Side-chain chemistry of a minibinder against a bacterial M14 peptidase domain

How do you cover exposed hydrophobic side chains without stranding the polar groups between them? That is the problem at this site on a bacterial peptidase M14 carboxypeptidase A domain-containing protein, where leucine, valine and isoleucine sit among histidines, charged residues and loop backbone. Any polar group that a binder buries gives up water and usually needs a new partner.

The target sequence: MMRAALLLLASALALPLHAQLPVKSYGQDLVDQVVARNPGLLVIVLHVSPPNVPNYPIIASNIGRIGKIADDDDMRVITTEKTNLEIAHGGKRFEVELVLRDVAGTNLGALGLVFPYKNGDDKKALEKKAVGIRDWLAKRILNAANLVEHHPYEPLATTKTHAQKLVDDMLSRHSELIVLAMHVTPPKAKDNIILASNFGRIGKKGDDDDMKVINSGEPIVGVYGEGKRYGVELPLRDAANKTIGALSLGFRYNSGDDEKAFLARAEKVRDELQKRIPSVESLAELDP

The starting binder, 63 residues with three helices: MTEEEKEAFISYVAEKAEEFAKKNGEDPWYETEEEKESFREYVRQRLDENNWPLLKRLLKYLE

Predicted starting complex, target first:
Amino acid sequence: MMRAALLLLASALALPLHAQLPVKSYGQDLVDQVVARNPGLLVIVLHVSPPNVPNYPIIASNIGRIGKIADDDDMRVITTEKTNLEIAHGGKRFEVELVLRDVAGTNLGALGLVFPYKNGDDKKALEKKAVGIRDWLAKRILNAANLVEHHPYEPLATTKTHAQKLVDDMLSRHSELIVLAMHVTPPKAKDNIILASNFGRIGKKGDDDDMKVINSGEPIVGVYGEGKRYGVELPLRDAANKTIGALSLGFRYNSGDDEKAFLARAEKVRDELQKRIPSVESLAELDP
Amino acid sequence: MTEEEKEAFISYVAEKAEEFAKKNGEDPWYETEEEKESFREYVRQRLDENNWPLLKRLLKYLE
Repeated sequence: MMRAALLLLASALALPLHAQLPVKSYGQDLVDQVVARNPGLLVIVLHVSPPNVPNYPIIASNIGRIGKIADDDDMRVITTEKTNLEIAHGGKRFEVELVLRDVAGTNLGALGLVFPYKNGDDKKALEKKAVGIRDWLAKRILNAANLVEHHPYEPLATTKTHAQKLVDDMLSRHSELIVLAMHVTPPKAKDNIILASNFGRIGKKGDDDDMKVINSGEPIVGVYGEGKRYGVELPLRDAANKTIGALSLGFRYNSGDDEKAFLARAEKVRDELQKRIPSVESLAELDP
Repeated sequence: MTEEEKEAFISYVAEKAEEFAKKNGEDPWYETEEEKESFREYVRQRLDENNWPLLKRLLKYLE
């Protein structure tokens, strides 16, 4: 039985939301990218409850207000998963609020978007654009905790590399693939790190599982993400068939899915990649 | 920018946000001094990063 004193302490520990939510977060980097990619968009706001942070505060936005908790309209979107549309500010704005999802489709909270509007504008086209932004974000989010990770994850991390281009290309070519990360030891470095991914964490050091795959050549497989993802980790190889690191792949999983099919598909992706990797040095090359 | 210029810009943006909420008949942009300071620090961080595309977009929204 959970004690009432423990519940009260947890609530009190959550009070300073601004201290718990980083200003330089992966979620804020994604917001900045959405703003840059969408010149017609006026506002983007993410309402998300990270671990131990209730009530879906704004965790990232282009209008600040970090820590502002979700209101009744936000919560209606979150709980019903139905998009809300509103003409606001004297008819000059079109507001779209959608459920925000991760790579596996899990409900993370709410995504608020605001467009300029005038009478006669095509509301369905604006809503379609909003859905495109939601889907672009979903392909780049592992879970709620991922959004509040510090960014850059390491001070000199960059996604402007050949490795990142290859990761992006593979994800675009393989619609069933929802997670892809390259774990390599860059030239003149001593640590294996995430060099490229669709979920940030560039520069994160490899763990024991990454090194086991590299050293043994044996894949690691299993169900992840609270039963919603199937993970495969394989040796990553260059075009000369030399092992240069590990490749982490994820697929959407439903109970009863054929696990051998996921392994075979992951091996196909890895084999396509290795043909496009002349060397580990080529992966670290800058590609602005 | 000098620190004085930064503070003036941050105050300008904070004032525009309050004016925007009043103009549109909405609840205040911030309800507490803590919320006001949090917004000012957000703007300061964006200014320190030279994120002018984001800052210009914010000001356009607040027009």

All structures and outcomes here were computed, and none came from an assay. Each candidate was made from the best design so far, the parent, and compared with it. Substitutions always refer to the binder.

1. As a result of F20Y/E26L, predicted affinity was lost. In the parent, helix 1 residue F20 rested against target H89, and loop residue E26 hydrogen-bonded to the same histidine. The pair effectively traded jobs, with Y20 now donating or accepting the hydrogen bond and L26 offering only nonpolar contact. A carboxylate may suit this histidine better, but either substitution could have been responsible. The starting design remained the parent.

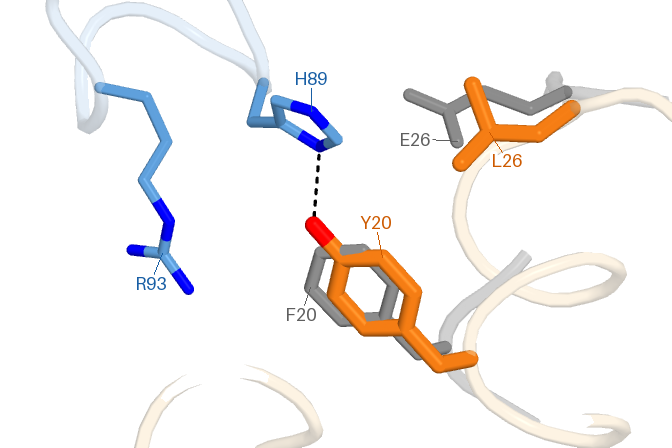
F20Y/E26L beside target H89 and R93, with old side chains in gray, new ones in orange and target residues in blue. The close-ups each come from a single predicted structure, whose polar contacts are dashed; only those that persist from model to model count as bonds in the text.

2. When it came to E34Q/S38Q, predicted binding stayed about where it was. Both helix 2 residues had touched target H18. Q34 found no lasting partner, while the longer Q38 reached target I66 and hydrogen-bonded to its backbone. The new contacts may simply have offset the old, and the pair was not kept.

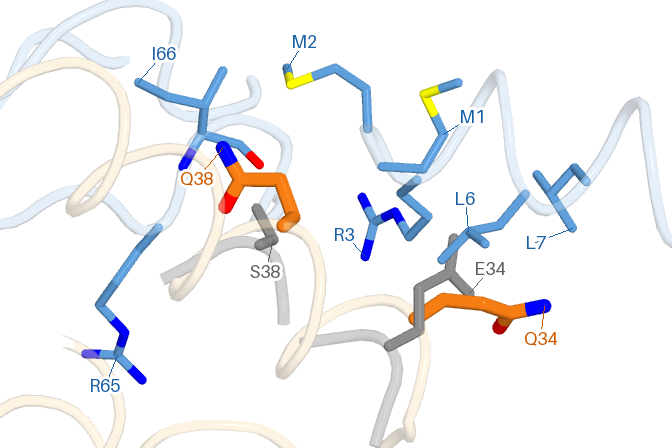
E34Q/S38Q, shown with target R65, I66 and residues near the target's N-terminus.

3. With F20L/L58R/Y61F, predicted binding went down sharply, and the model could not place the binder reliably. The parent's F20 had touched target H89. On helix 3, L58 had met target I63, and Y61 had covered target L42, V43 and I63. Putting a charged arginine against that hydrophobic patch is a plausible cause, but three simultaneous changes and an uncertain structure leave it unproven. All were dropped.

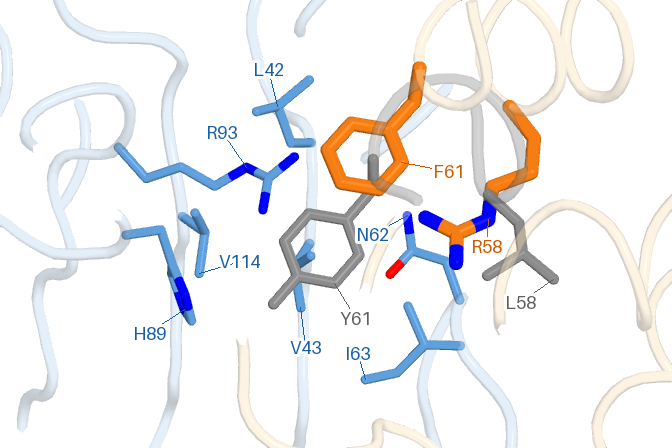
F20L/L58R/Y61F in a close-up of positions 58 and 61, with target L42, V43, I63 and their neighbours.

4. When Y42F was applied, the modelled interaction strengthened. The helix 2 tyrosine had hydrogen-bonded to the backbone of target S61 and lain against target I63 and G64. Phenylalanine gave up that bond but fitted along the whole target stretch from S61 to G64. The hydroxyl probably did not repay the cost of taking it out of water, or it kept the ring from seating well. This became the parent.

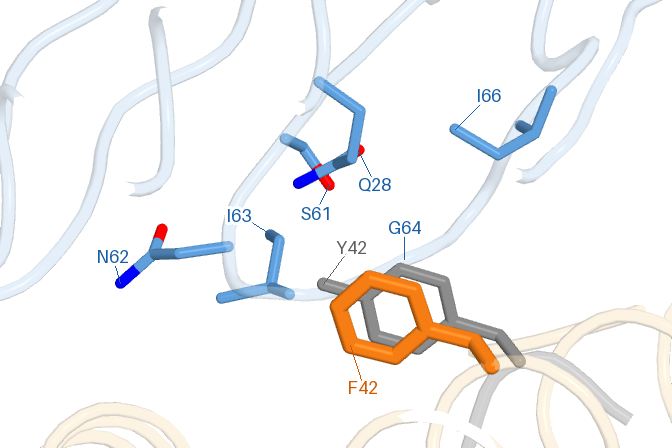
Y42F next to target S61, N62, I63 and G64.

5. F20Y/F42N brought a large loss of predicted affinity. Y20 only grazed target H89 and R93, and the small, polar N42 kept little of the ring's contact with target S61 to G64. The binder also shifted: its F39 reached target I63, but its Q45 left target V23, and its R57 lost the bond to the target L41 backbone. Removing the ring at 42 was the likelier cause, though F20Y may have contributed. Neither was kept.

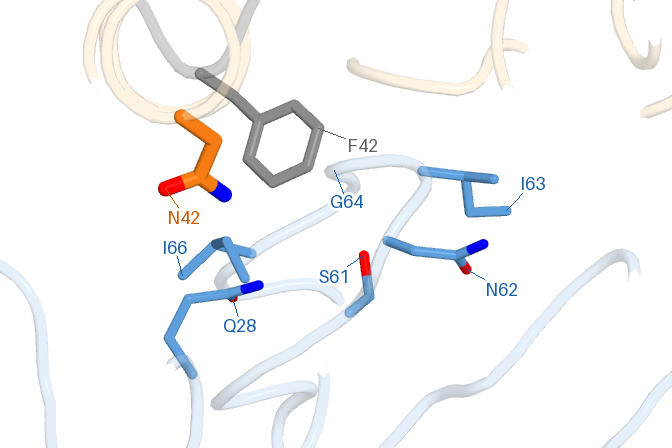
F20Y/F42N, viewed at position 42 with target Q28 and S61 to G64.

6. As for F39Q, computed binding hardly changed. The helix 2 phenylalanine had leaned on target G64, whereas glutamine hydrogen-bonded to the backbone of target I63 and R65. Meanwhile, binder W29 lost its own backbone bond to target R65. It looked like an even exchange of polar contacts along one loop, and F39 stayed.

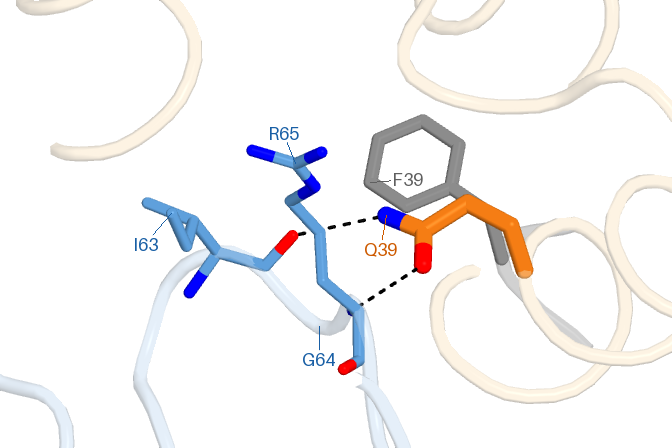
F39Q alongside target I63, G64 and R65.

7. Making E26N/Y61Q sent predicted binding far down and left no trustworthy docked structure. E26 had hydrogen-bonded to target H89, while Y61 had touched target L42, V43, I63 and H89 and made a backbone hydrogen bond to target R93. The candidate removed both a negative charge and a broad aromatic surface. Glutamine would be a poor cover for those aliphatic residues, but the two effects could not be separated. The parent was retained.

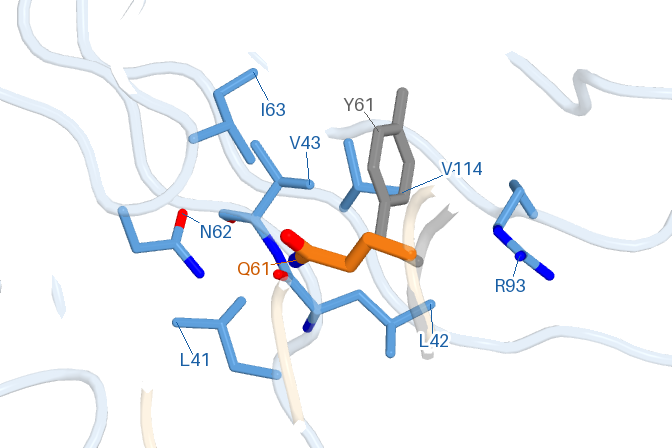
E26N/Y61Q laid onto the parent's pose, showing position 61 with target L42, V43, I63 and R93.

8. With Q45E applied, the predicted interaction persisted essentially unchanged. Q45, on helix 2, had touched target V23 and K24, and glutamate kept only the K24 contact. An acid beside a lysine looks attractive, but no salt bridge appeared. Binder E49 also stopped crowding the like-charged target D32, again with no net benefit. The substitution was not adopted.

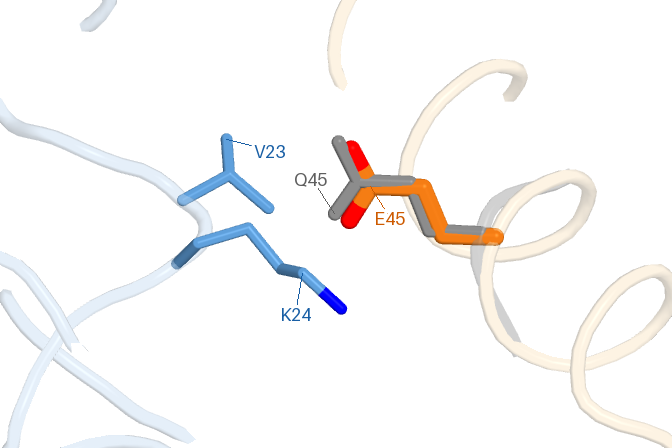
Q45E near target V23 and K24.

9. As a result of S38A/R57Y/Y61W, much of the predicted affinity was lost. A38 still touched target H18, as serine had. On helix 3, R57 had hydrogen-bonded to the backbone of target V35, N38 and L41, whereas Y57 bonded to the backbone of target L42. W61 met target V43, I63 and R93. The binder moved, picking up contacts elsewhere but pulling its F20, N24 and E26 off target H89. Tyrosine cannot reproduce arginine's spread of hydrogen-bond donors, and tryptophan's bulk may have added to the displacement. None of the three was kept.

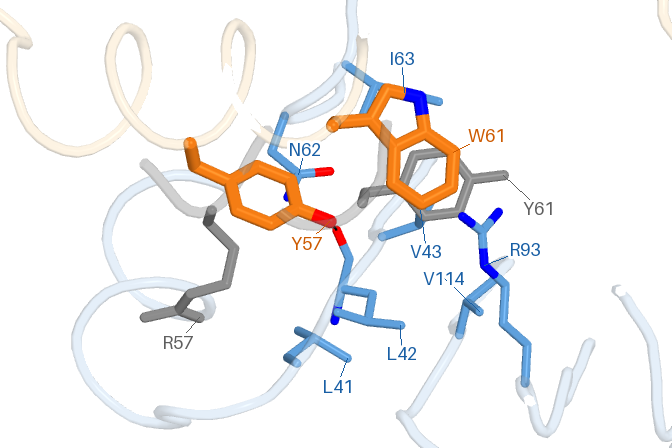
S38A/R57Y/Y61W, viewed at positions 57 and 61 with target L41, L42, V43, I63 and R93.

10. When it came to Q45N/L54V, predicted binding got better. The shorter N45 gave up target K24 but stayed against target V23 and hydrogen-bonded to its backbone. On helix 3, V54 kept leucine's contacts with target D32 and V35 and added target N62. Binder E49 now reached target K24 as well. Shorter side chains may have let the surfaces settle together, although neither substitution was tested alone. Both went into the new parent.

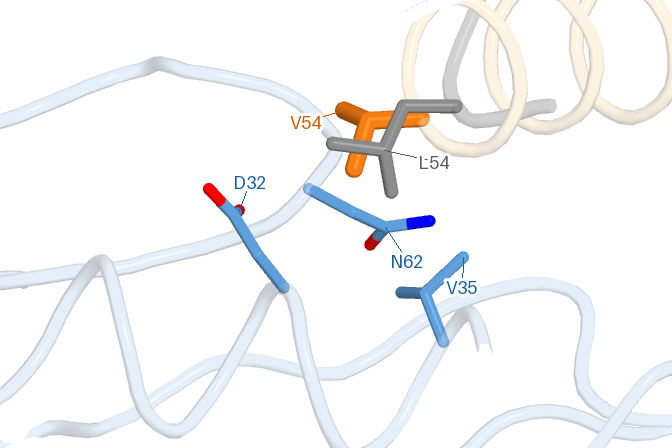
Q45N/L54V, viewed at position 54 with target D32, V35 and N62.

11. With W29Y in the binder, predicted binding stayed put. The loop tryptophan had lain against target I63 and R65. Tyrosine kept the R65 contact and backbone bond, and exchanged packing against I63 for a hydrogen bond to its backbone. Elsewhere, binder Y61 moved from target H89 toward I63, and binder N45 lost its hydrogen bond. Either aromatic seemed adequate here, and W29 was retained.

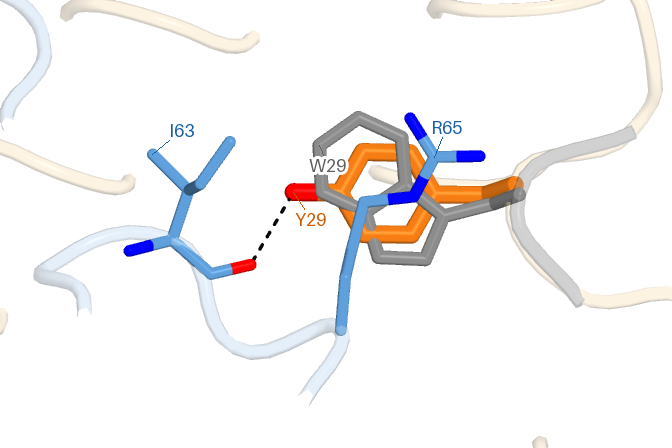
W29Y beside target I63 and R65.

12. When E15K/E26D/S38E was applied, the modelled interaction strengthened. Position 15 on helix 1 had no persistent target contact before or after. D26 kept the hydrogen bond to target H89 and also nestled against it. E38 retained serine's contact with target H18 while extending to target R65 and I66 and hydrogen-bonding to their backbone. That outweighed, apparently, the loss of binder N45's hydrogen bond and binder Y61's contact with target H89. A carboxylate accepting bonds from backbone NH groups is an appealing explanation, but the credit belongs to the trio, which was carried forward.

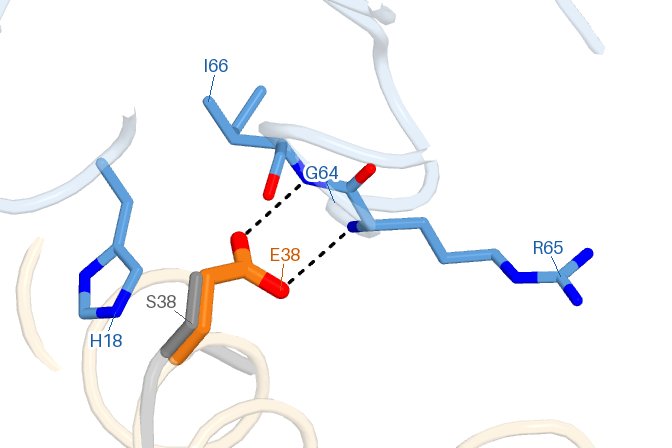
E15K/E26D/S38E, viewed at position 38 with target H18, G64, R65 and I66.

13. P28G/F42L cost a great deal of predicted affinity. Binder P28 had only brushed target R65, and glycine made no stable contact. Of the target stretch that F42 had covered, leucine reached only I63. The binder's R46 gained a salt bridge to target D32, but its W29 lost target I63 and the backbone bond to target R65. Leucine probably could not replace a flat ring, and glycine may have loosened the loop carrying W29. Both were discarded.

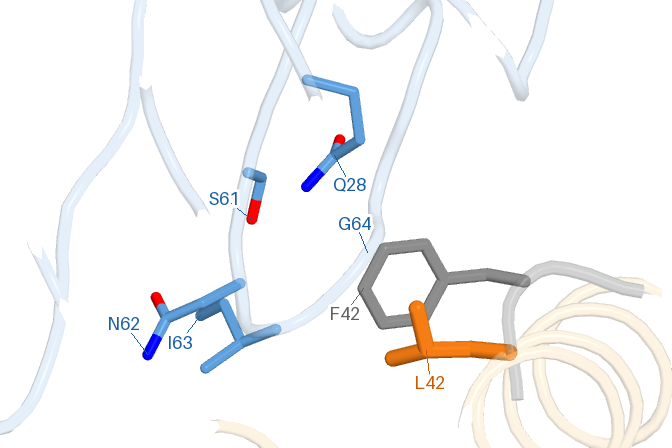
P28G/F42L, viewed at position 42 with target Q28 and S61 to G64.

14. In the case of F20H, predicted binding remained about level. Phenylalanine had rested against target H89, while histidine made only glancing contact. Since weakening it cost so little, this contact was probably peripheral. The parent kept F20.

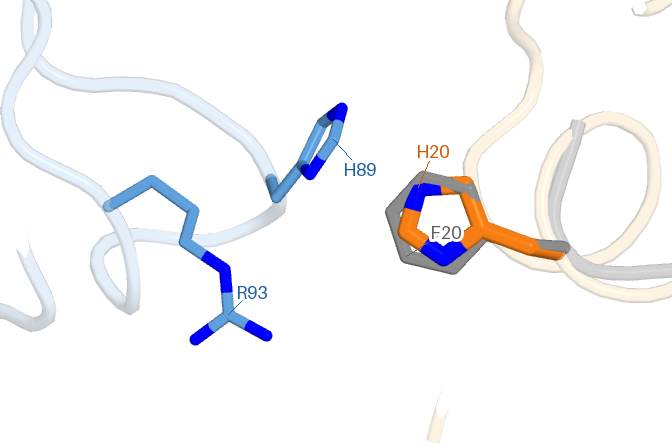
F20H near target H89 and R93.

15. Making E38F drove predicted binding steeply down. Phenylalanine touched target L17, H18, V23 and I66, but could not make glutamate's hydrogen bonds to the backbone of target R65 and I66. Neighbouring helix 2 contacts rearranged, with binder F42 leaving target S61 and binder N45 moving from target V23 to K24. The added hydrophobic contact seemingly could not pay for the lost bonds and the disturbed fit, so E38 stayed.

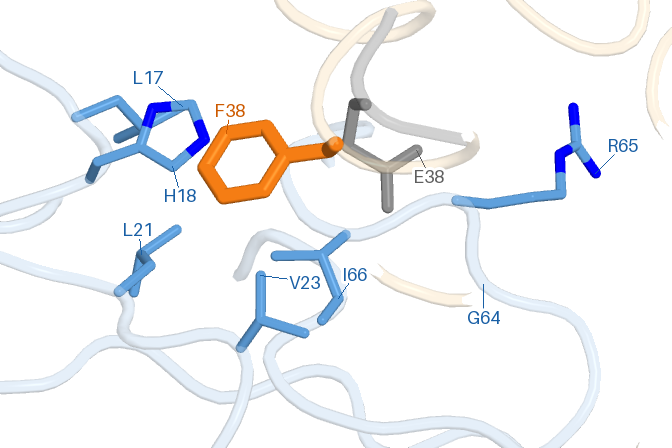
E38F among target L17, H18, V23, R65 and I66.

16. When E49L was applied, the predicted interaction weakened greatly. E49, on helix 2, had lain against target K24 and formed a salt bridge with it, despite being close to the negatively charged target D32. Leucine removed that repulsion but scarcely reached the lysine. The ion pair was evidently worth more than the nearby like charge cost, and the substitution was rejected.

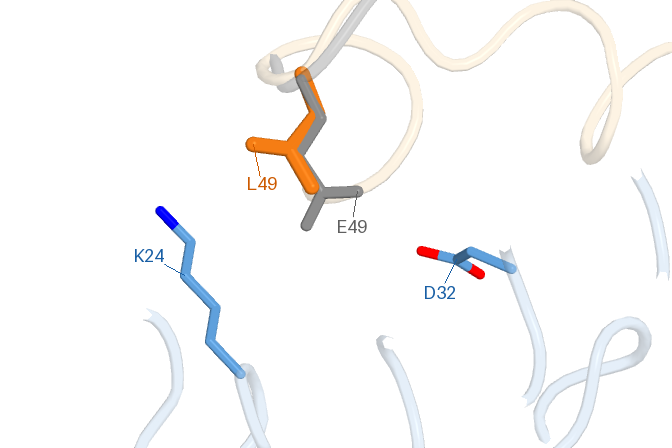
E49L with target K24 and D32.

17. As a result of F42H, predicted affinity was lost. Histidine kept contact with target N62, I63 and G64 and added a hydrogen bond to the N62 backbone, but no longer touched target S61. Binder R46 gained a salt bridge to target D32, while binder N45 left target V23. As with tyrosine, a ring that hydrogen-bonded did less well than phenylalanine, suggesting that nonpolar coverage mattered more here. F42 was retained.

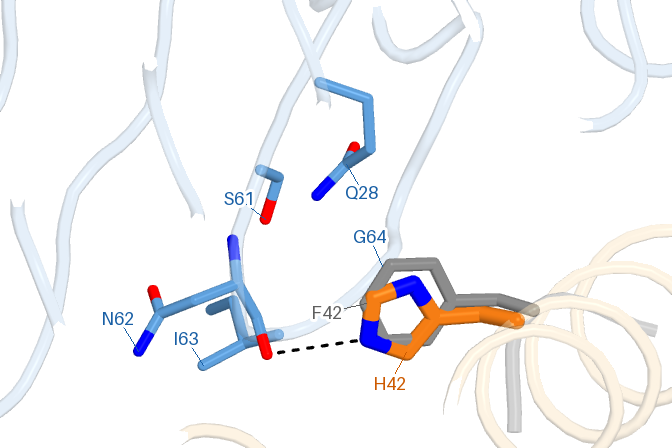
F42H against target S61, N62, I63 and G64.

The best design overall was candidate 12, carrying E15K/E26D/S38E/Y42F/Q45N/L54V. It was predicted to bind far better than the start, and its interface was modelled with confidence.

Its sequence: MTEEEKEAFISYVAKKAEEFAKKNGDDPWYETEEEKEEFREFVRNRLDENNWPVLKRLLKYLE

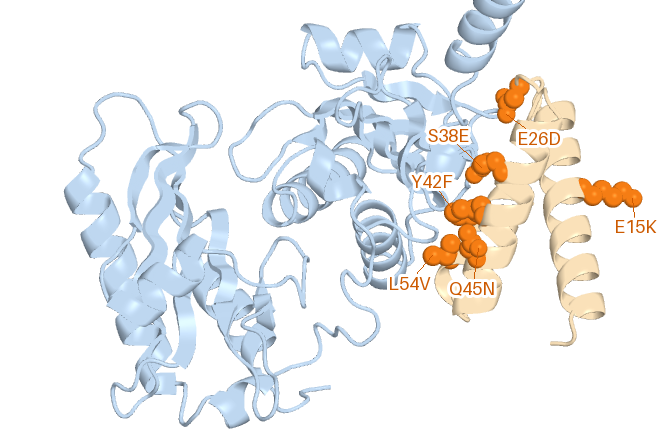
The final complex, with the target in pale blue, the binder in pale orange and side chains that differ from the start as orange spheres.

So what does this target want? The predictions most clearly favor three features on binder helix 2, each supported by a single substitution. Position 42 wants phenylalanine lying along target S61 to G64. Position 38 favors glutamate, which reached the backbone of target R65 and I66, over a bulky hydrophobe. Position 49 favors an acid paired with target K24.

On helix 3, the predictions favor keeping R57 against the backbone of target V35, N38 and L41, and L58 and Y61 over the patch formed by target L42, V43 and I63. They also favor an acid at binder position 26 facing target H89, and the compact binder pair N45 and V54. The evidence for these is weaker, since those changes were only tested in combinations. Binder positions 20, 29 and 39 each tolerated an alternative.

The predictions argue against polar or smaller replacements for binder F42, and against swapping the binder's acids at 38 and 49 for hydrophobes. An extra hydrogen bond often brought no computed gain, so check what contact is being given up to make it.